Tuning an antibody Fv against a Bradyrhizobium DUF6894 protein

The starting design is an antibody Fv modelled against a DUF6894 domain-containing protein from Bradyrhizobium. Its heavy chain faces basic residues, while its light chain covers a largely hydrophobic patch.

Target: MARFYFNLEGKQNVDDPGGLAFENEPQAFRAAQRLATDLASVKPALRGKTCVVVTRKDRLESYYLSV

Starting Fv: VH: QVQLQQSGPRLVRPSQTLSLTCAISGDSISSKNFEWSWIRQSPSRGLEWLGRTFYEGSWENDYAVSVKSRITVNPDTSRNQFTLQLNSVTPEDTALYYCARGRKSSDGSGTVYFDYWGQGTLVTVSS VL: QSALTQPASVSGSPGQSITISCTGTSSGYRTGDYINWYQQHPDKAPKVLLYENTKRPSGVSSRFSGSKSGNTASLTISGLQAEDQADYHCSSYDIFSGFVFGGGTKLTVL

Modelled complex:
Amino acid sequence: MARFYFNLEGKQNVDDPGGLAFENEPQAFRAAQRLATDLASVKPALRGKTCVVVTRKDRLESYYLSV
Amino acid sequence: QVQLQQSGPRLVRPSQTLSLTCAISGDSISSKNFEWSWIRQSPSRGLEWLGRTFYEGSWENDYAVSVKSRITVNPDTSRNQFTLQLNSVTPEDTALYYCARGRKSSDGSGTVYFDYWGQGTLVTVSS
Amino acid sequence: QSALTQPASVSGSPGQSITISCTGTSSGYRTGDYINWYQQHPDKAPKVLLYENTKRPSGVSSRFSGSKSGNTASLTISGLQAEDQADYHCSSYDIFSGFVFGGGTKLTVL
Repeated sequence: MARFYFNLEGKQNVDDPGGLAFENEPQAFRAAQRLATDLASVKPALRGKTCVVVTRKDRLESYYLSV
Repeated sequence: QVQLQQSGPRLVRPSQTLSLTCAISGDSISSKNFEWSWIRQSPSRGLEWLGRTFYEGSWENDYAVSVKSRITVNPDTSRNQFTLQLNSVTPEDTALYYCARGRKSSDGSGTVYFDYWGQGTLVTVSS
Repeated sequence: QSALTQPASVSGSPGQSITISCTGTSSGYRTGDYINWYQQHPDKAPKVLLYENTKRPSGVSSRFSGSKSGNTASLTISGLQAEDQADYHCSSYDIFSGFVFGGGTKLTVL
């Protein structure tokens, strides 16, 4: 189990207040893809201008998914 | 059997700090499977999550954006309890305050649900 | 910013089935498809009925069932009983607000 935070960076900026615990990275990345897909549908102006940024407290790397 | 028992003052004056305690029996506050939250309920806003504390190799805290600048949730491992401090209260902080245990999903879905709740403490903020 | 919308009230007679809806006005901030349901009797703390849309914790009657289709989750109570008269809240997680709750639905048993 690791805790993943799902932030937005770009045209809209959001800091995830609490994150969620997932068993592994594939599960967390699926949740991030769902979030990016939903944002693209609900907020079309963010497409190509905002990323979902997935972080972990115990890692330096950030993973970016285009909205 | 897990029980959450709340205590603390029921009347707080504006600009002061609201402080509540939640004592845990039948479980350890340091369990990695659980998170310890404060949730309040008012007629105007319904149920509102405020913040949590949890142990994942170290003590961590997460706070709702709406109260982040005023809230502290502290674990007390020696007494097996956790506290809420909410600074600079106004009458809009009048609510029924609950502590609750958050259980992480066993299938790794990333979800949390609140399976045990304290009895509730109605806190009134008025001069 | 996302909100969970529930009807303010529903009613039913003993023995009937009723359904309470919970619709996400999708703001796109939710990180998963999972809705939890809580029952709250007057002057009592909420009690979890369902988690992850459909799962029942130990001790919750099989009369309570859940489903989700698109952005709408549903709680169904079959074989309605007088003690089912309570408030019902749905809940989810979103990255803007953290844990969020619907406004609640008051169930009246006639």

The structures are computed, and every effect on binding reflects how a prediction model judges the interface, with nothing measured. Numbering is sequential along each chain, and antibody residues are labelled heavy or light.

Heavy E35 and E56 form salt bridges with target R3, and heavy E60 with target K57. Heavy R52 and light Y93 hydrogen-bond to the target backbone at G18 and G19. Light Y29 and I95 cover the patch around target L8, and light D33 pairs with target R34.

The first mutant, light T31L/F96Y, ranks far higher than the start and becomes the current lead. In CDR-L1, threonine touches only target F6, whereas leucine also reaches L20 and A31, plausibly filling this nonpolar surface better. Light 96 rests on target V14 with either ring, and heavy G108 gains a backbone hydrogen bond with target E23. The changes arrive together, so neither gets sole credit.

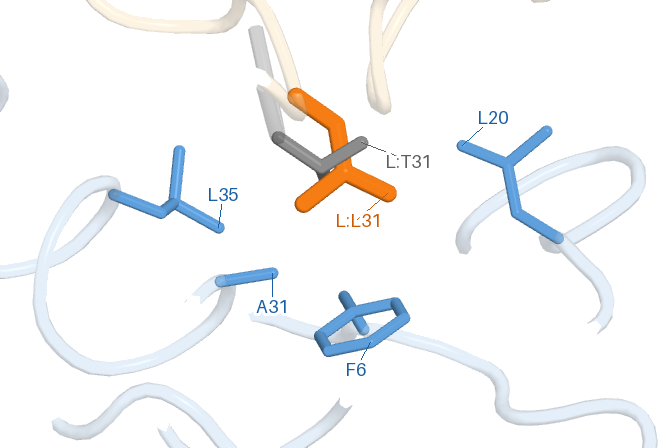
Light T31L, with the old side chain gray, the new one orange and target F6, L20, A31 and L35 blue. Here and below, any dashes link polar atoms that lie close in one sampled model; the description keeps to bonds found in a majority of the models.

Heavy K104S with light S97N is expected to help, and both carry forward. The CDR-H3 lysine sits close to target R3, so replacing it probably relieves repulsion. Light S97 only grazes target P17, and neither new residue makes a lasting contact. Elsewhere, the light S26 backbone gains a hydrogen bond to target K43.

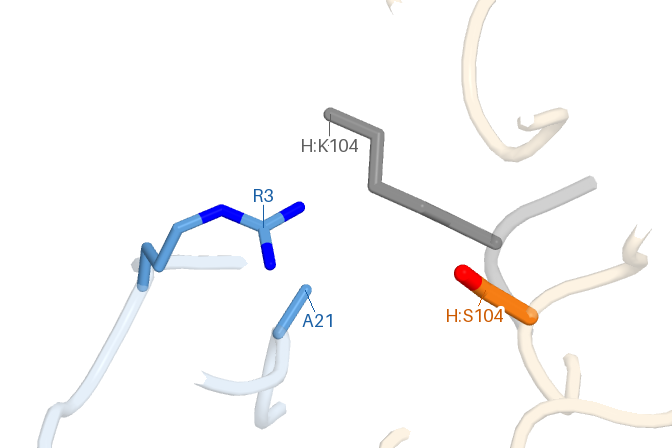
Heavy K104S beside target R3 and A21.

For heavy E60R/S105E, the predicted effect is negative. Heavy 60, in CDR-H2, trades its salt bridge with target K57 for a hydrogen bond to target Y5, and a positive charge may suit this basic region poorly. Heavy 105 just brushes target M1 either way.

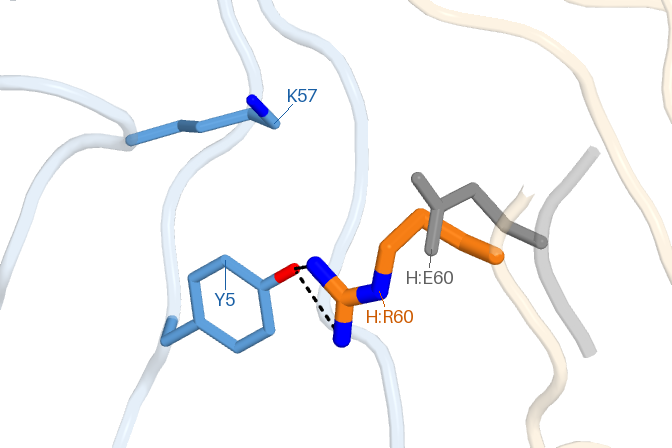
Heavy E60R with target Y5 and K57.

Heavy I29V with light Y29F ranks about level with the current lead and is not kept. Heavy 29 stays off the target. Light F29 loses the hydrogen bond to target Q12 and contact with L39, but still lies against target L8, Q12, V14 and K43, suggesting the ring matters more than its hydroxyl.

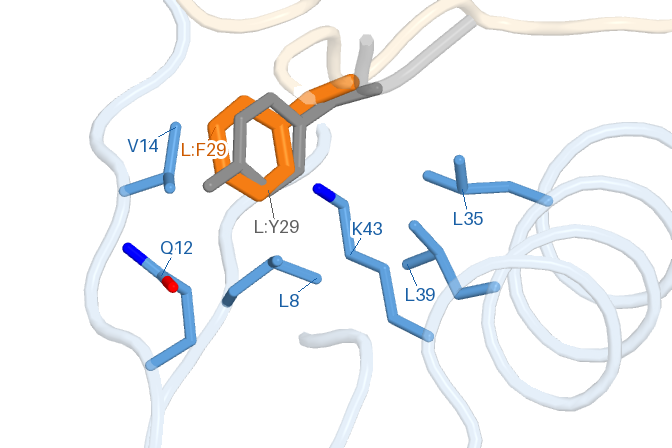
Light Y29F among target L8, Q12, V14, L39 and K43.

Heavy E35S with light G32D is predicted to bind more weakly. The CDR-H1 serine gives up the salt bridge to target R3, while the aspartate puts a charge against hydrophobic target L20. The backbone bond between heavy G108 and target E23 also disappears. Either change could be responsible.

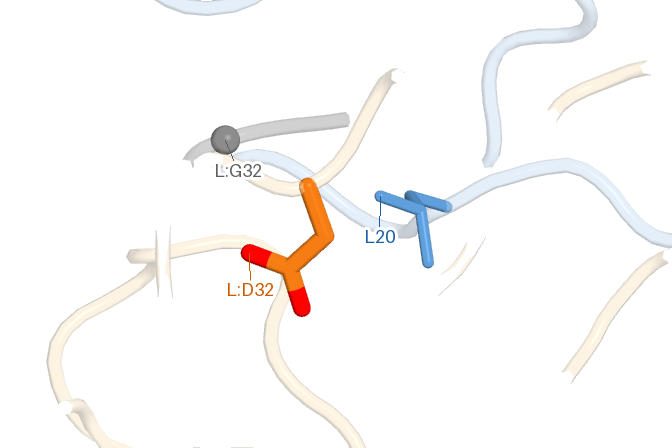
Light G32D near target L20, with the old binder overlaid on the new pose.

Heavy E56D/G102E ranks higher and takes over as the current lead. Shortening heavy 56 removes its salt bridges to target R3 and K57 and leaves it near the like-charged target D58. However, heavy E102 now bridges to R3 from CDR-H3, where glycine made no stable contact, and framework heavy W49 meets target P17. These gains may outweigh the losses, which include the bridge from heavy E60 to target K57.

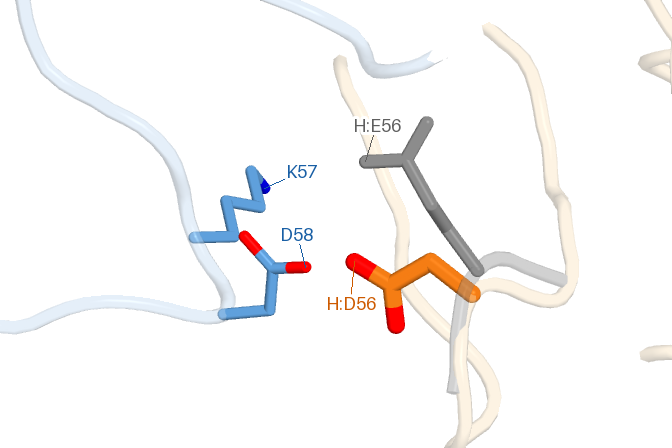
Heavy E56D with target K57 and D58, the old binder overlaid on the new pose.

Heavy G110Y with light L31S is expected to hurt badly. The model cannot place this mutant reliably, so only the old contacts offer clues. Heavy G110 skims target L20, A21 and F22, where tyrosine may not fit, and serine probably forfeits the packing of light L31 against target F6, L20 and L35.

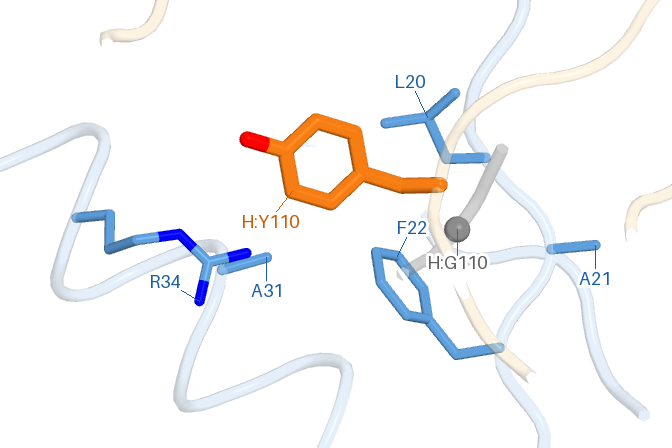
Heavy G110Y with target L20, A21, F22, A31 and R34.

Light S26D/Y93R ranks far lower. Light 26 remains at the fringe, by target V42. In CDR-L3, arginine forms a salt bridge with target D16, but loses the tyrosine's packing against that residue and its hydrogen bond to the target G18 backbone. A complementary charge seems a poor substitute for a well-fitted ring here.

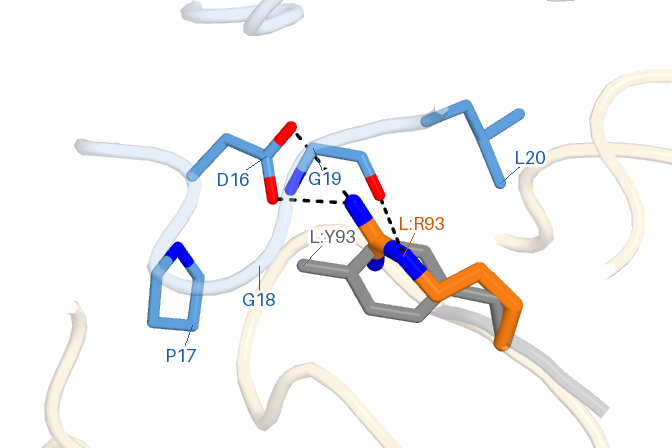
Light Y93R along target D16 through L20.

Weaker binding is predicted for light Y93M/Y96K. Methionine keeps only the contact with target L20, dropping the hydrogen bonds to D16, G18 and G19, while light K96 still touches target V14. This again suggests that light 93 benefits from both ring and hydroxyl, though neither replacement is tested alone.

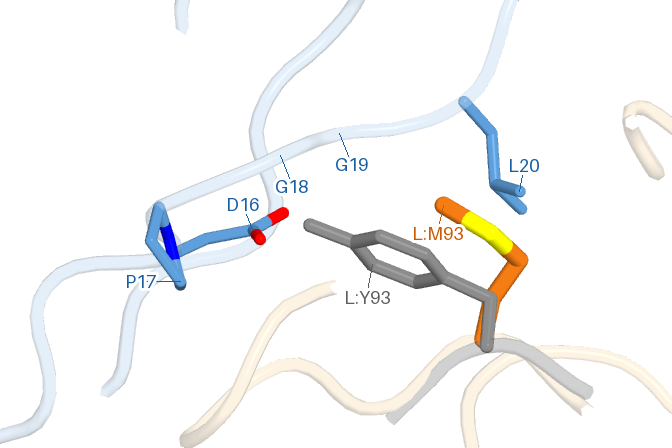
Light Y93M along target D16 through L20.

Heavy N33M/G108N comes out roughly neutral, so the current lead stands. Heavy 33 has no persistent contact before or after. Heavy N108 adds a hydrogen bond to target Q27, which glycine only grazes, but that bond may merely replace one with water.

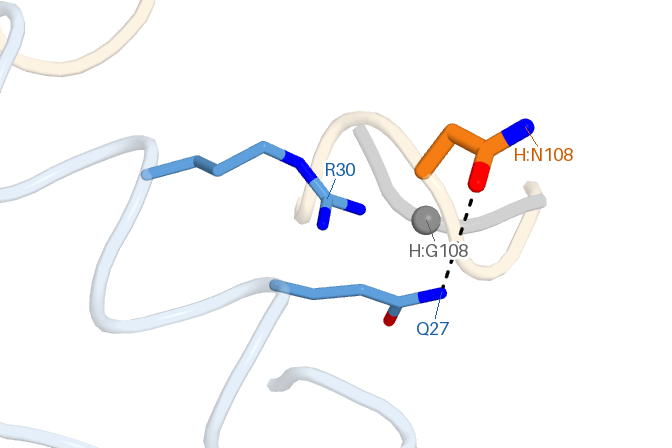
Heavy G108N near target Q27 and R30.

Heavy R52L with light Y34N has a strongly negative predicted effect, and no dependable pose emerges. A leucine side chain cannot reproduce the arginine's hydrogen bond to the target G18 backbone. Light Y34 makes no regular target contact, though it might support the surrounding loops.

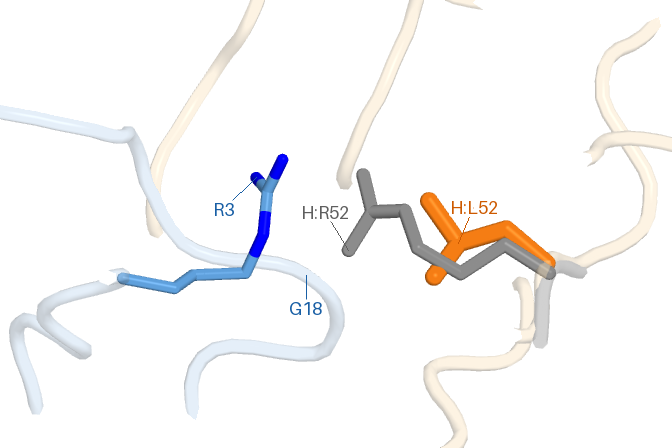
Heavy R52L with target R3 and G18, the mutant overlaid on the earlier pose.

Heavy R52F/F54L ranks far below the current lead, with its placement also uncertain. Phenylalanine offers bulk but no side-chain donor for target G18, and heavy 54 loses the ring that lies against target R3. Both heavy 52 mutants suggest that arginine is useful despite its closeness to R3, although each includes another change.

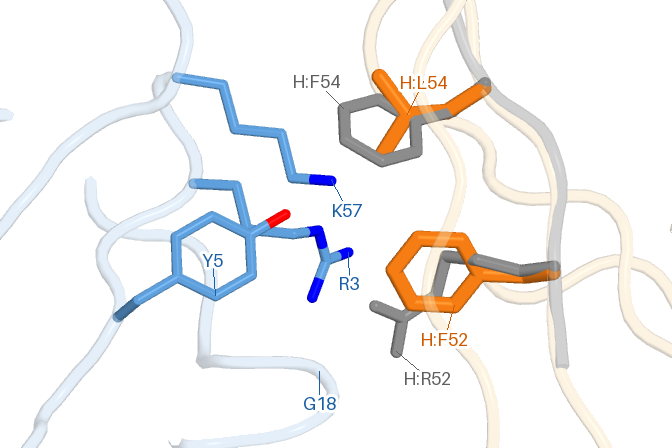
Heavy R52F/F54L with target R3, Y5, G18 and K57, the mutant overlaid on the earlier pose.

Heavy E102G with light L31I is expected to hurt. Glycine removes the salt bridge to target R3, although heavy D56 picks one up. Isoleucine keeps target F6 but loses L20 and L35, perhaps because branching nearer the backbone changes its reach. Similar hydrophobicity does not guarantee a similar fit.

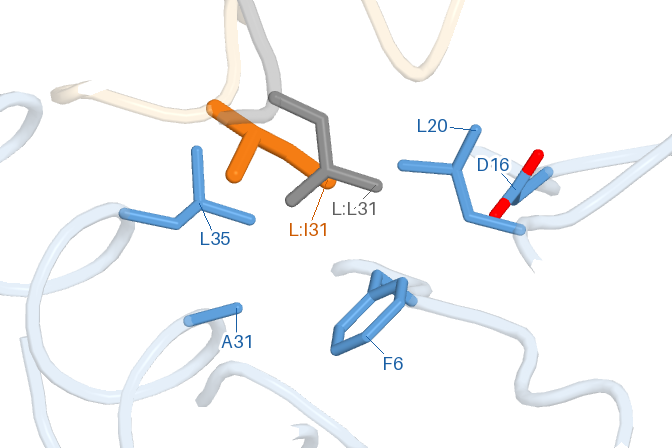
Light L31I among target F6, D16, L20, A31 and L35.

Light D33Y/I95M is predicted to bind much more weakly. Tyrosine loses the salt bridge to target R34 and scarcely reaches target D38. Methionine keeps target L35 and adds F6, but leaves L8, V14 and D16. Lost charge pairing and poorer packing may both contribute.

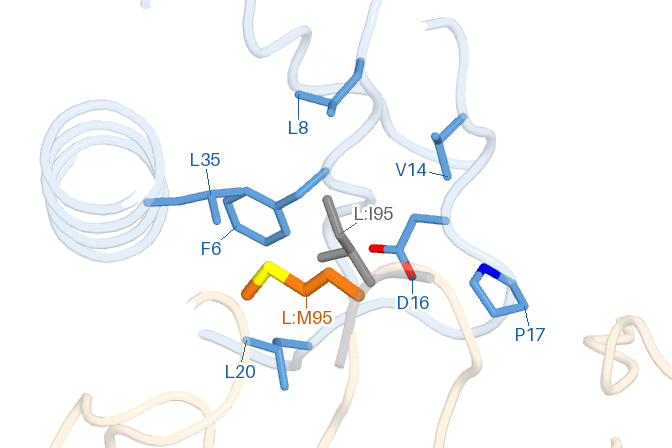
Light I95M among target F6, L8, V14, D16 and L35.

Heavy G110E with light G28H ranks lower. Both glycines only skim the target, whereas glutamate settles against target F22 and histidine against target L39 and V42. Neighbouring light Y29 gains a hydrogen bond to target K43 but loses L8 and L39, so the added bulk may displace more useful packing.

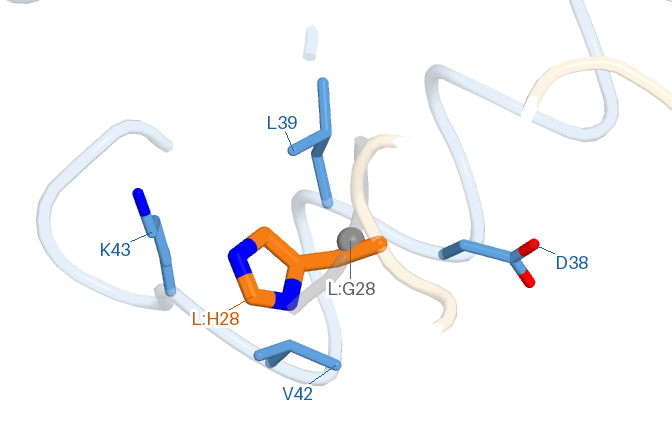
Light G28H beside target D38, L39, V42 and K43.

The best design overall carries heavy E56D/G102E/K104S and light T31L/F96Y/S97N. It ranks far above the start, and its interface is predicted with moderate confidence.

Final Fv: VH: QVQLQQSGPRLVRPSQTLSLTCAISGDSISSKNFEWSWIRQSPSRGLEWLGRTFYDGSWENDYAVSVKSRITVNPDTSRNQFTLQLNSVTPEDTALYYCARERSSSDGSGTVYFDYWGQGTLVTVSS VL: QSALTQPASVSGSPGQSITISCTGTSSGYRLGDYINWYQQHPDKAPKVLLYENTKRPSGVSSRFSGSKSGNTASLTISGLQAEDQADYHCSSYDIYNGFVFGGGTKLTVL

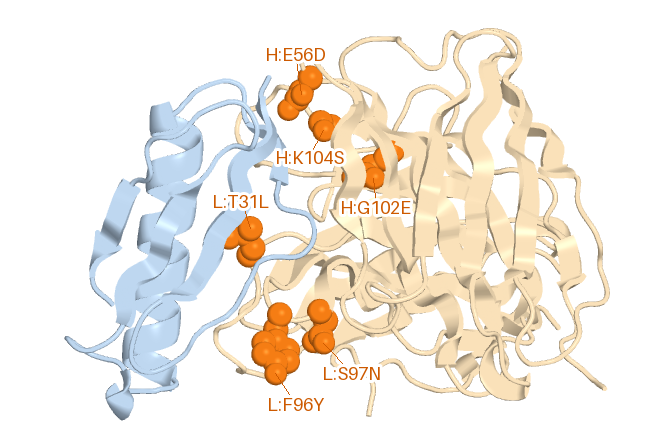
The whole final complex, with the target pale blue, the binder pale orange and side chains that differ from the start as orange spheres.

On the heavy chain, the predictions favor acids at 35 and 102 and a ring at 54 around target R3, a small neutral residue at 104, and arginine at 52 for the target G18 backbone. Framework heavy W49 and D62 cover target P17, with D62 also pairing with target K57.

On the light chain, they favor an aromatic at 29, leucine at 31 and isoleucine at 95 on the hydrophobic patch, aspartate at 33 for target R34, and tyrosine at 93 for the target loop from D16 to G19. Since every mutant pairs two changes, these preferences are inferences. They argue against positive charge at heavy 60 or 104, polar replacements facing target L20, and larger residues in place of the glycines at heavy 110 and light 28.